The target is an N-acetylmuramoyl-L-alanine amidase, a type of enzyme that cleaves bacterial cell wall peptidoglycan. The site addressed by this 64-residue minibinder is a patch of helices and the loops between them.

Target sequence: MGRRIKHTSRDVEELSRLMLAEATGEGVQGMNMVGTVVSNRVEADCAPDFKGLRNIRHAIYQTIPGTGIPHFEPVLNGTLYTQRPKEADLQRARRLLNGHREPRSRMSLWFFNPSPGKRFRAPCTQTMPRSPMTTFDFAHKNHCFYVAVPGYCPEFYR

Starting binder sequence: MSIDKQLEFVEQAAKIIITKNPPKDAKKQLKKLKKEGATDEELKNFLLFFKVQYGYKLKQKKKR

Modelled complex:
């Protein structure tokens, strides 16, 4: 279980849209894994990557410092707003905001698809591209999940 | 500029780039922001986020 994140109905909807846009093809467990990573970033509150994220929208819309580039492709290309969440999608997001976490990604702070648009997943690198303080955690279908290297974000990893 | 304002601009850009005419709608949003009292820096930052996101969408690249 993670810490509850204070939220509105809009926050539930927006998290559900991100989960759909990132991971519809990864199954329900994959969508929960992705939503768990986003929730973990708010909970982690660790410098410099995730310091001061006070709500889920901060994590969803966060940009890479100095670049203006959003962390998540559905924000970058707008597909966040082409999703049509159903009640089940909203419930999954609501459970995460209320403290539920997918166990396998409970400690993951990053993910990406190394070969978008392919039926196979390219091998997961040991360090996530453009995120040097990361270590490979696990793969699920087409996504690679990452944790922080030892000593980085210590309060989250106690 | 505050983190909340910055992230509002990112959100606004994300909604605009999926519309029928994103450059036109971005201009409308800039006019609205200026009317609402946005500073020159805020207007420049909104335009930056729009150009980043719209430029990426036009390329439609699948690899990272």
């Amino acid at each position: 279980m993670g810490r509850r994140i204070k939220h509105t109905s809009r926050d539930v909807e927006e998290l559900s849209r991100l989960m759909l846009a990132e991971a519809t093809g990864e199954g329900v467990q994959g969508m929960n894994m992705v939503g768990t990573v986003v929730s973990n970033r708010v909970e982690a509150d660790c410098a410099p990557d995730f310091k001061g994220l006070r709500n889920i929208r901060h994590a969803i819309y966060q940009t890479i410092p100095g670049t203006g580039i959003p962390h998540f492709e559905p924000v970058l290309n707008g597909t966040l707003y082409t999703q049509r969440p159903k009640e089940a999608d909203l419930q999954r997001a609501r459970r995460l905001l209320n403290g539920h976490r997918e166990p396998r990604s409970r400690m993951s702070l990053w993910f990406f698809n190394p070969s978008p648009g392919k039926r196979f997943r390219a091998p997961c690198t040991q360090t996530m591209p453009r995120s040097p303080m990361t270590t490979f955690d696990f793969a699920h279908k087409n996504h690679c999940f990452y944790v922080a290297v030892p000593g980085y974000c210590p309060e989250f990893y106690r | 500029m505050s983190i909340d304002k910055q992230l509002e601009f990112v959100e606004q850009a994300a909604k605009i780039i999926i519309t029928k005419n994103p450059p036109k709608d971005a201009k409308k949003q800039l006019k609205k922001l200026k009317k609402e009292g946005a500073t020159d820096e805020e207007l420049k930052n909104f335009l930056l986020f729009f150009k980043v996101q719209y430029g990426y969408k036009l390329k439609q690249k699948k690899k990272r």

On the target, R10, R54, R57 and H58 form a basic, polar region beside the aromatic rings of Y61 and Y81. A loop carrying T63 and T67 through P70 leads into a helical stretch with E73, V75, L76 and N77. The binder meets this surface with helices 1 and 3.

All structures here are computed, and every stated effect on binding comes from calculation rather than experiment. Each mutant is made from and compared with the reference, meaning the best design so far. All replacements are in the binder.

## Mutant 1: L7E

Swapped into the starting design, L7E greatly boosts predicted binding. The leucine, in helix 1, rests against target H58 and Y61. Glutamate keeps both contacts and adds a salt bridge to target R57 and a hydrogen bond to H58, while binder I3 and Q6 gain contact with target L53 and T63, respectively. A long polar side chain appears to suit this polar edge better than a hydrocarbon. This mutant becomes the reference.

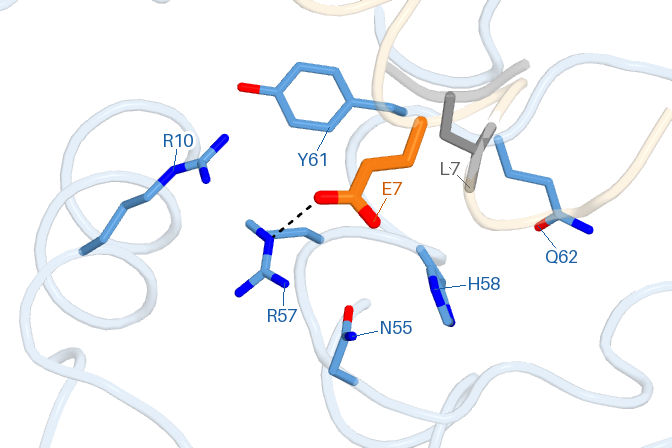
L7E among target R10, N55, R57, H58, Y61 and Q62, with the old side chain gray, the new one orange and target residues blue. In every panel, a dashed line is a polar contact in that particular model; the text counts only contacts that most of the models share.

## Mutant 2: E11F, V52M, Q53I

Should E11F, V52M and Q53I be adopted, the target is expected to be held far more weakly. In the reference, binder E11 pairs with target R10, binder V52 lies against target G68 and I69, and binder Q53 touches target P70 and L76 while hydrogen bonding to the V75 backbone. The mutant cannot be placed reliably, so its contacts are unknown and no single replacement can be blamed. None is kept.

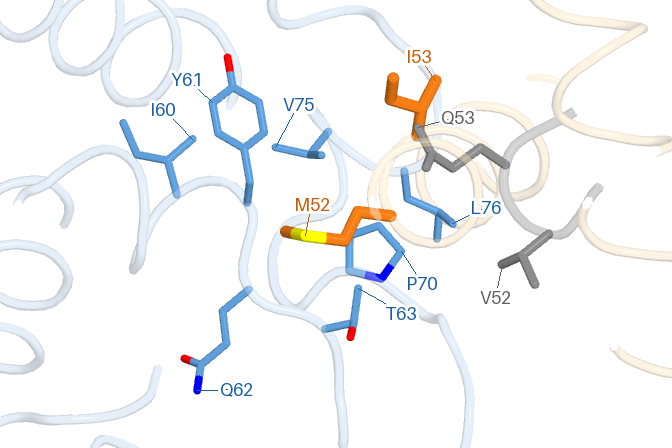
V52M and Q53I laid onto the reference pose, near target Y61, T63, P70, V75 and L76.

## Mutant 3: Q6S, E11Y, F49N

The mutant with Q6S, E11Y and F49N probably binds far worse, by the prediction, and is set aside. In the reference, binder Q6 hydrogen bonds to target T63, binder F49 covers T63 and G68, and binder E11 forms its salt bridge. Shortening both side chains that meet T63 may loosen the hold on that loop, but no dependable model of the complex emerges to confirm it.

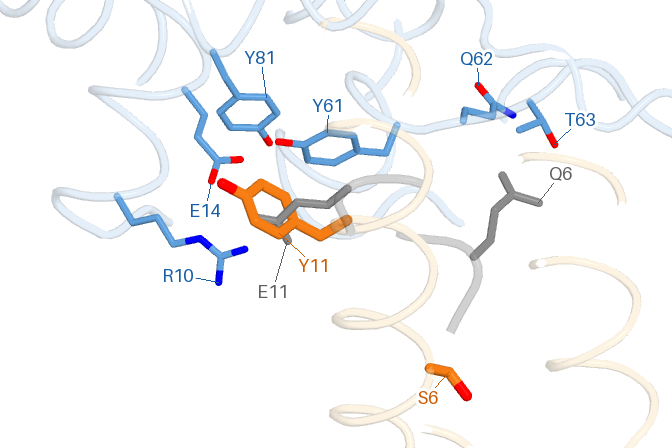
Q6S and E11Y laid onto the reference pose, near target R10, E14, Y61, Q62, T63 and Y81.

## Mutant 4: I3Y, Y56F, Q60N

Introduced together, I3Y, Y56F and Q60N severely impair predicted binding. The new tyrosine spreads beyond target L53 and H58 to K51, G52 and Q62. In helix 3, however, phenylalanine lacks the hydroxyl that bonds to target E73, and it also loses steady contact with L76 and N77. Binder position 60 gives up only a glancing touch. The loss at position 56 is a plausible cause, though it is not isolated. The reference stands.

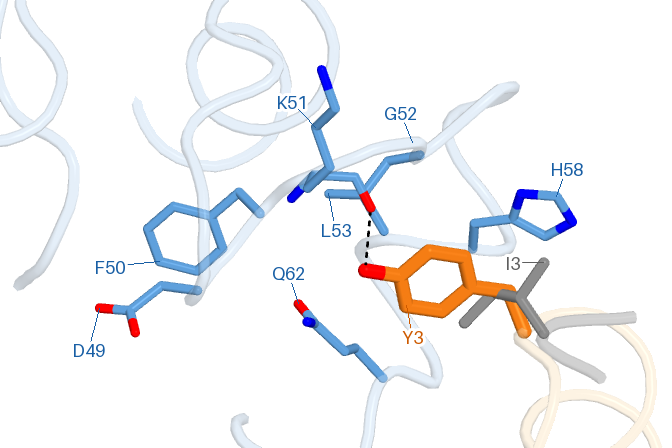
I3Y beside target K51, G52, L53, H58 and Q62.

## Mutant 5: E7D

Should E7D be adopted, the modelled hold on the target will be far weaker, so glutamate stays. Aspartate has the same charge but is one methylene shorter, and the mutant has no trustworthy placement on the target. The likely reading is that reach matters: glutamate extends to target R57 and H58 while lying along Y61, and charge alone does not substitute for that.

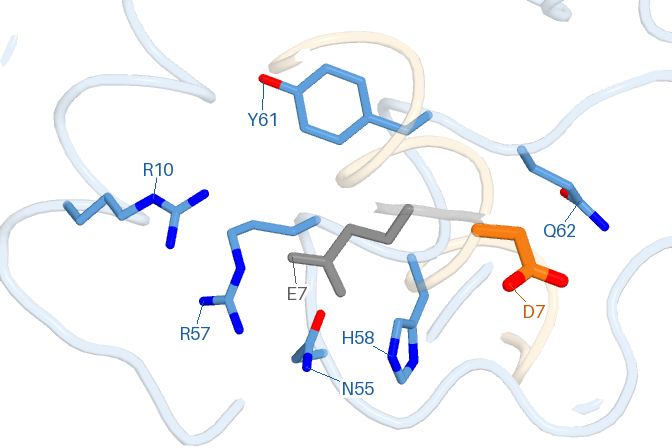
E7D laid onto the reference pose, near target N55, R57, H58 and Y61.

## Mutant 6: I3L, A14G, K57V

The mutant with I3L, A14G and K57V is predicted to bind better. Leucine keeps isoleucine's contacts with target L53 and H58. Glycine gives up alanine's contact with target V75 and only grazes G78 and Y81. Valine, in helix 3, meets target N77, where lysine had no lasting partner. Elsewhere, binder E11 gains target Y81, while binder E7 loses target H58. The added contacts may explain the gain, but the credit cannot be divided. All three replacements enter the reference.

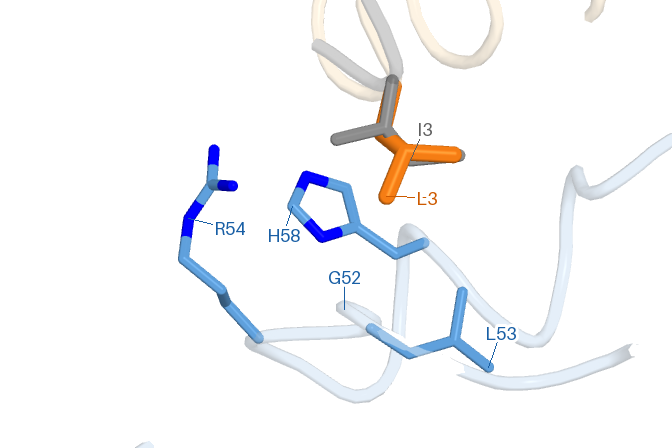
I3L beside target G52, L53, R54 and H58.

## Mutant 7: E7Q

Swapped into the reference, E7Q leaves predicted binding essentially unaltered. Glutamine still lies against target R57 and Y61, although the salt bridge is gone. Set beside the results for leucine and aspartate, this suggests that position 7 depends on length and a polar tip more than on negative charge. The reference keeps E7.

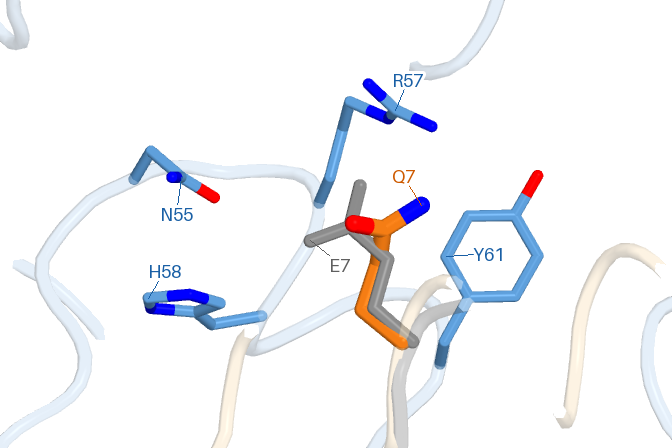
E7Q with target N55, R57, H58 and Y61.

## Mutant 8: E11V

Should E11V be adopted, the target is expected to be held about as tightly. The glutamate forms salt bridges with target R10 and R57 and touches Y61 and Y81, but it also sits near the negative charge of target E14. Valine retains only the Y61 contact. Relief from repulsion may offset the lost attraction, or the salt bridges may simply be worth little. E11 stays.

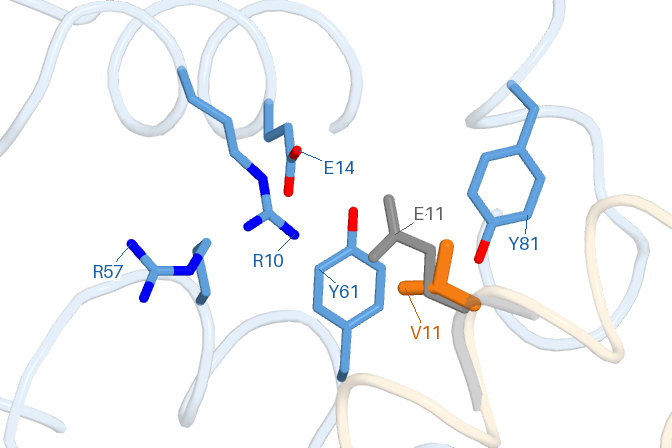
E11V with target R10, E14, R57, Y61 and Y81.

## Mutant 9: E7H, E11L, Q53I

The mutant with E7H, E11L and Q53I is computed to bind far worse and is dropped. Histidine trades the salt bridge with target R57 for a hydrogen bond, leucine keeps target Y61 and Y81 without any charge pairing, and isoleucine keeps target P70 and L76. Either glutamate can be neutralized alone, so losing both beside the arginines may be the cost. A poor fit of the histidine ring or the branched isoleucine is also possible.

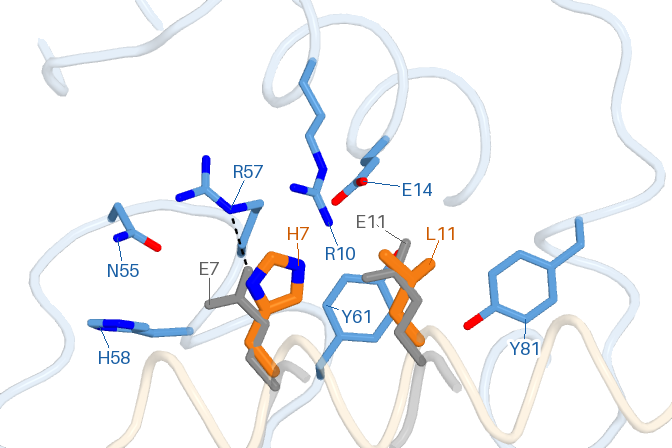
E7H and E11L among target R10, E14, R57, H58, Y61 and Y81.

## Mutant 10: L3T, K15E, F49Y

Placed in the reference, L3T, K15E and F49Y sharply reduce predicted binding. The original residues span the site: binder L3 at target L53 and H58, binder K15 at target Y81, and binder F49 at target T63 and G68. How the mutant would sit is too uncertain to tell whether the smaller side chain, the reversed charge or the added hydroxyl matters most. None is carried forward.

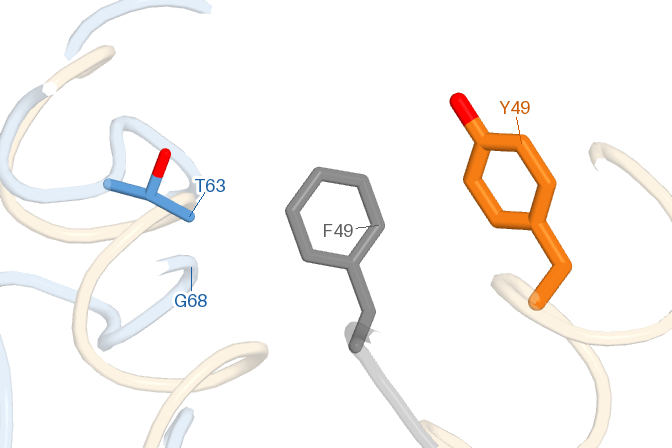
F49Y with target T63 and G68.

## Mutant 11: Q6E, F9Y, Q53M

With Q6E, F9Y and Q53M adopted, the modelled grip on the target is about equally tight. Glutamate reproduces glutamine's hydrogen bonds to target T63, and neither aromatic residue at position 9 engages the target consistently. Methionine covers target P70 and L76 as glutamine does, which suggests that a flexible, unbranched chain serves at binder position 53 with or without an amide. The reference is unchanged.

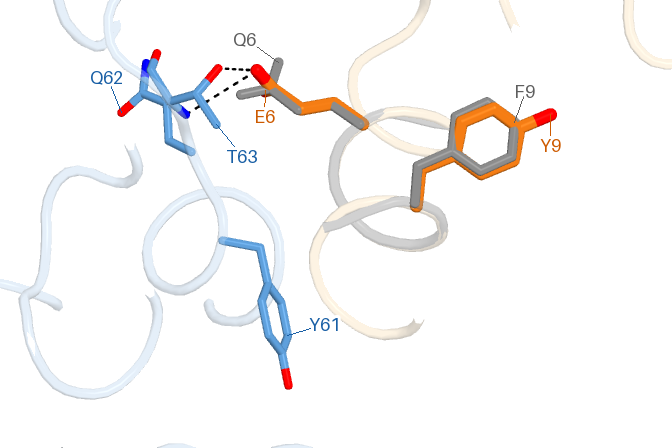
Q6E and F9Y with target Y61, Q62 and T63.

## Mutant 12: E11Q

The E11Q mutant probably binds about equally well, as modelled, and is not taken up. Glutamine stays against target Y61 and Y81 and exchanges the salt bridges for hydrogen bonds to target R10 and Y61, with no like charge facing target E14. As with valine, the charge here seems dispensable while binder E7 is present.

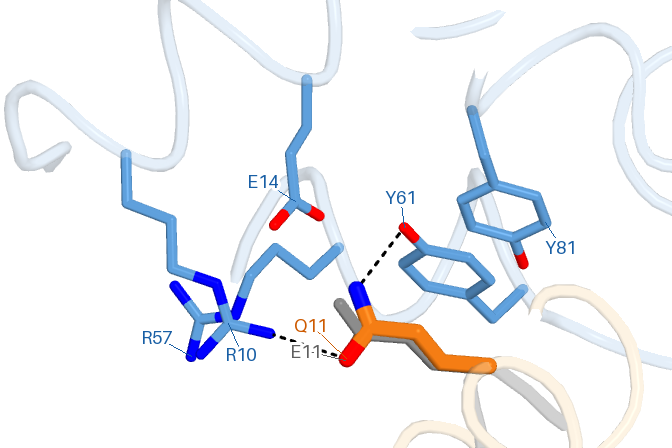
E11Q among target R10, E14, R57, Y61 and Y81.

## Mutant 13: L3Q

Swapped into the reference, L3Q impairs predicted binding. Glutamine still reaches target H58 but loses target L53, and nearby binder Q6 loses its hydrogen bond to the backbone of target T63. The hydrophobic contact between the leucines likely helps seat the start of helix 1, and an amide is a poor substitute. L3 is retained.

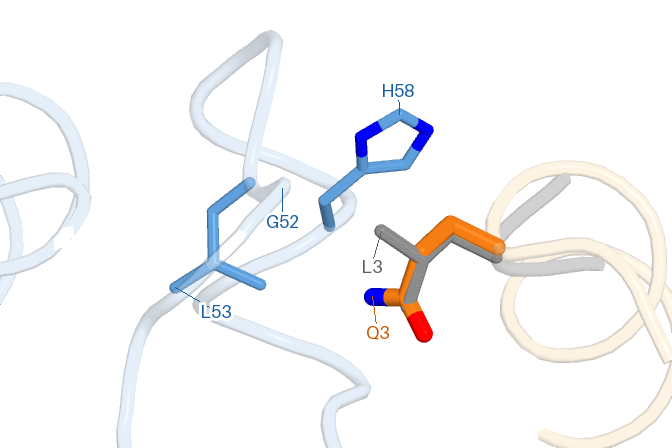
L3Q with target G52, L53 and H58.

## Mutant 14: L3S, D4Q, V10Y

Should L3S, D4Q and V10Y be adopted, the target is predicted to be held much more weakly. Serine removes most of the side chain that meets target L53. Binder D4, which pairs with target R54 and hydrogen bonds to H58, loses its charge, and a bulky ring replaces the compact valine against target Y61. Any of these could hurt, and without a credible bound structure the cause stays open. The reference stands.

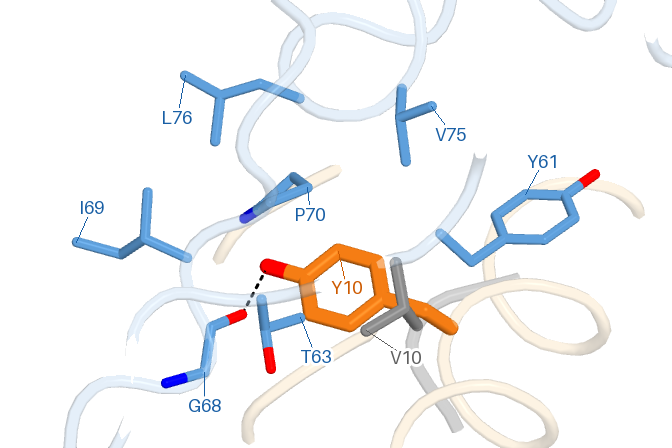
V10Y among target Y61, T63, G68, I69, P70, V75 and L76.

## Mutant 15: L48H

The L48H mutant is expected to bind about as well as the reference. The leucine, in helix 3, leans on target G68, whereas histidine hydrogen bonds to the backbone of neighboring T67. One modest loop contact seems to replace another, as is reasonable where backbone offers both surface and polar groups. L48 stays.

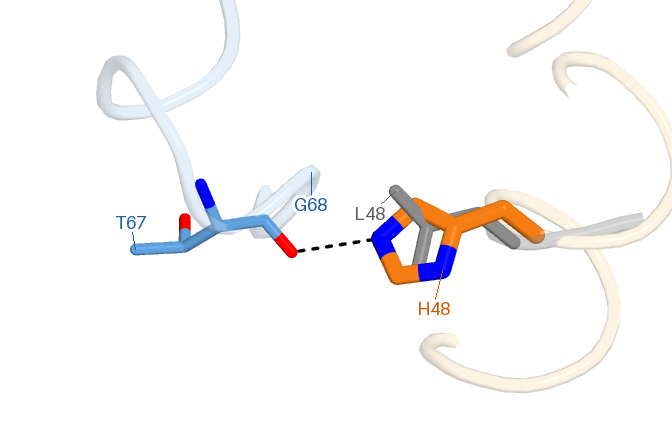
L48H beside target T67 and G68.

## Mutant 16: L3K, T19S, F49L

Introduced together, L3K, T19S and F49L weaken computed binding and are not kept. Lysine preserves the contacts with target L53 and H58, though it brings positive charge to an already basic region. Binder position 19, in a loop, has no steady partner before or after. Leucine at position 49 keeps target G68 but loses T63, and binder L48 slips off G68. Thinner coverage of the target loop may contribute, as may the lysine's charge.

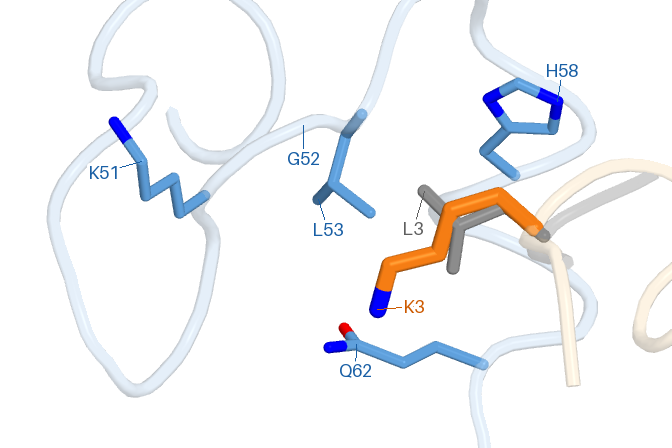
L3K with target K51, G52, L53, H58 and Q62.

## Mutant 17: G14V

Should G14V be adopted, the predicted hold on the target will be about the same. Glycine only skims target G78 and Y81, while valine settles against both and reaches V75. Binder E11 also gains a hydrogen bond to target Y81. The contacts do not explain why this fuller interface brings no clear benefit. The reference keeps G14.

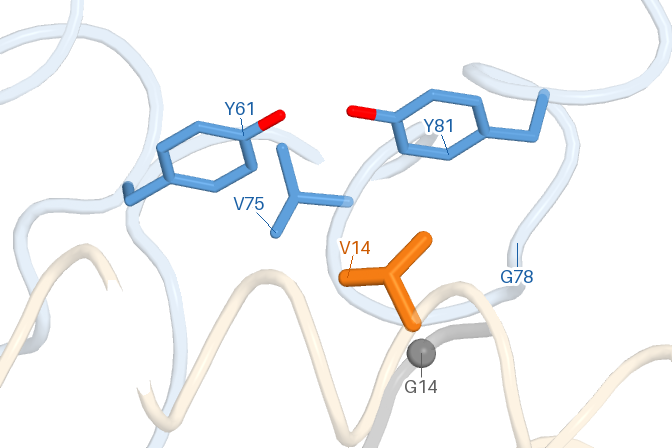
G14V among target Y61, V75, G78 and Y81.

## Mutant 18: K15E

The K15E mutant binds the target worse, according to the prediction. Both side chains lie against target Y81, but in the mutant binder E11 loses that ring and binder Q6 loses its bond to the backbone of target T63. A new negative charge one helical turn from E11 may unsettle this face of helix 1, although the contacts at position 15 itself give no explanation. K15 is retained.

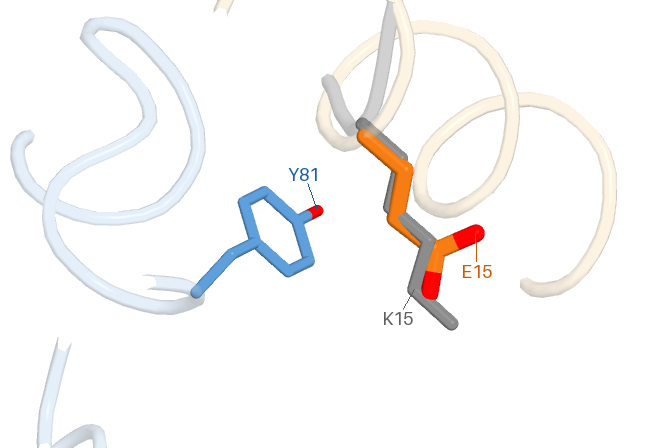
K15E beside target Y81.

## Mutant 19: Y56H

Swapped into the reference, Y56H makes no appreciable difference to predicted binding. Like tyrosine, histidine hydrogen bonds to target E73 and rests against E73, L76 and N77. Since phenylalanine loses these contacts in mutant 4, albeit alongside other replacements, a ring that can donate a hydrogen bond seems to be the useful feature. Y56 stays.

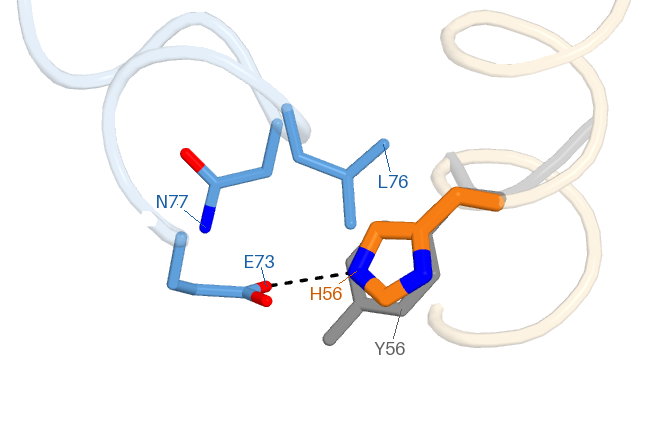
Y56H with target E73, L76 and N77.

## The resulting design

The best design overall is mutant 6, which carries I3L, L7E, A14G and K57V. It is predicted to bind far better than the start, and its interface is modelled with confidence.

Final binder sequence: MSLDKQEEFVEQAGKIIITKNPPKDAKKQLKKLKKEGATDEELKNFLLFFKVQYGYVLKQKKKR

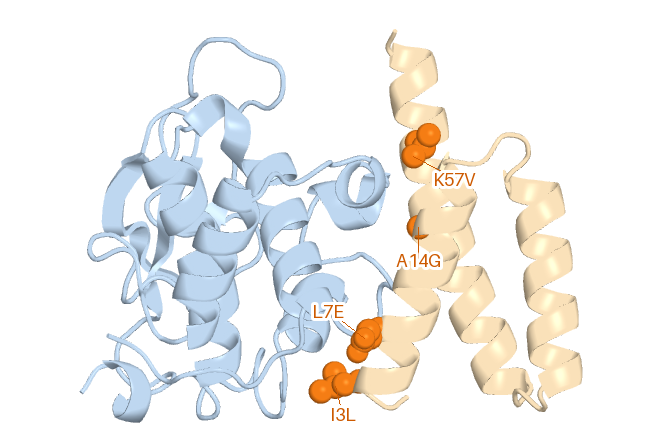
The whole final complex, with the target pale blue, the binder pale orange and the side chains that differ from the start as orange spheres.

## What the predictions favor

In helix 1, the clearest preference is for a long polar side chain at position 7, glutamate or glutamine, against target R57 and Y61. The predictions also favor an aliphatic residue at position 3 against target L53, and lysine over glutamate at position 15 beside target Y81. Position 6 bonds to target T63 as either glutamine or glutamate. Binder D4 and V10 are prudent to keep, though neither is varied alone. Positions 11 and 14 are more forgiving, and each accepts valine.

In helix 3, the predictions favor tyrosine or histidine at position 56, facing target E73, while position 48 takes leucine or histidine. Weaker evidence, from combined replacements, supports phenylalanine at position 49 over target T63 and G68, glutamine or methionine at position 53 on target P70 and L76, and valine at position 57 beside target N77.

The replacements to avoid, on these predictions, are aspartate or leucine at position 7, glutamine and probably other polar residues at position 3, and glutamate at position 15. Large aromatics at positions 10 or 11, isoleucine at 53, phenylalanine at 56 and the joint loss of binder E7 and E11 also call for caution, since each appears only in combinations predicted to bind far worse.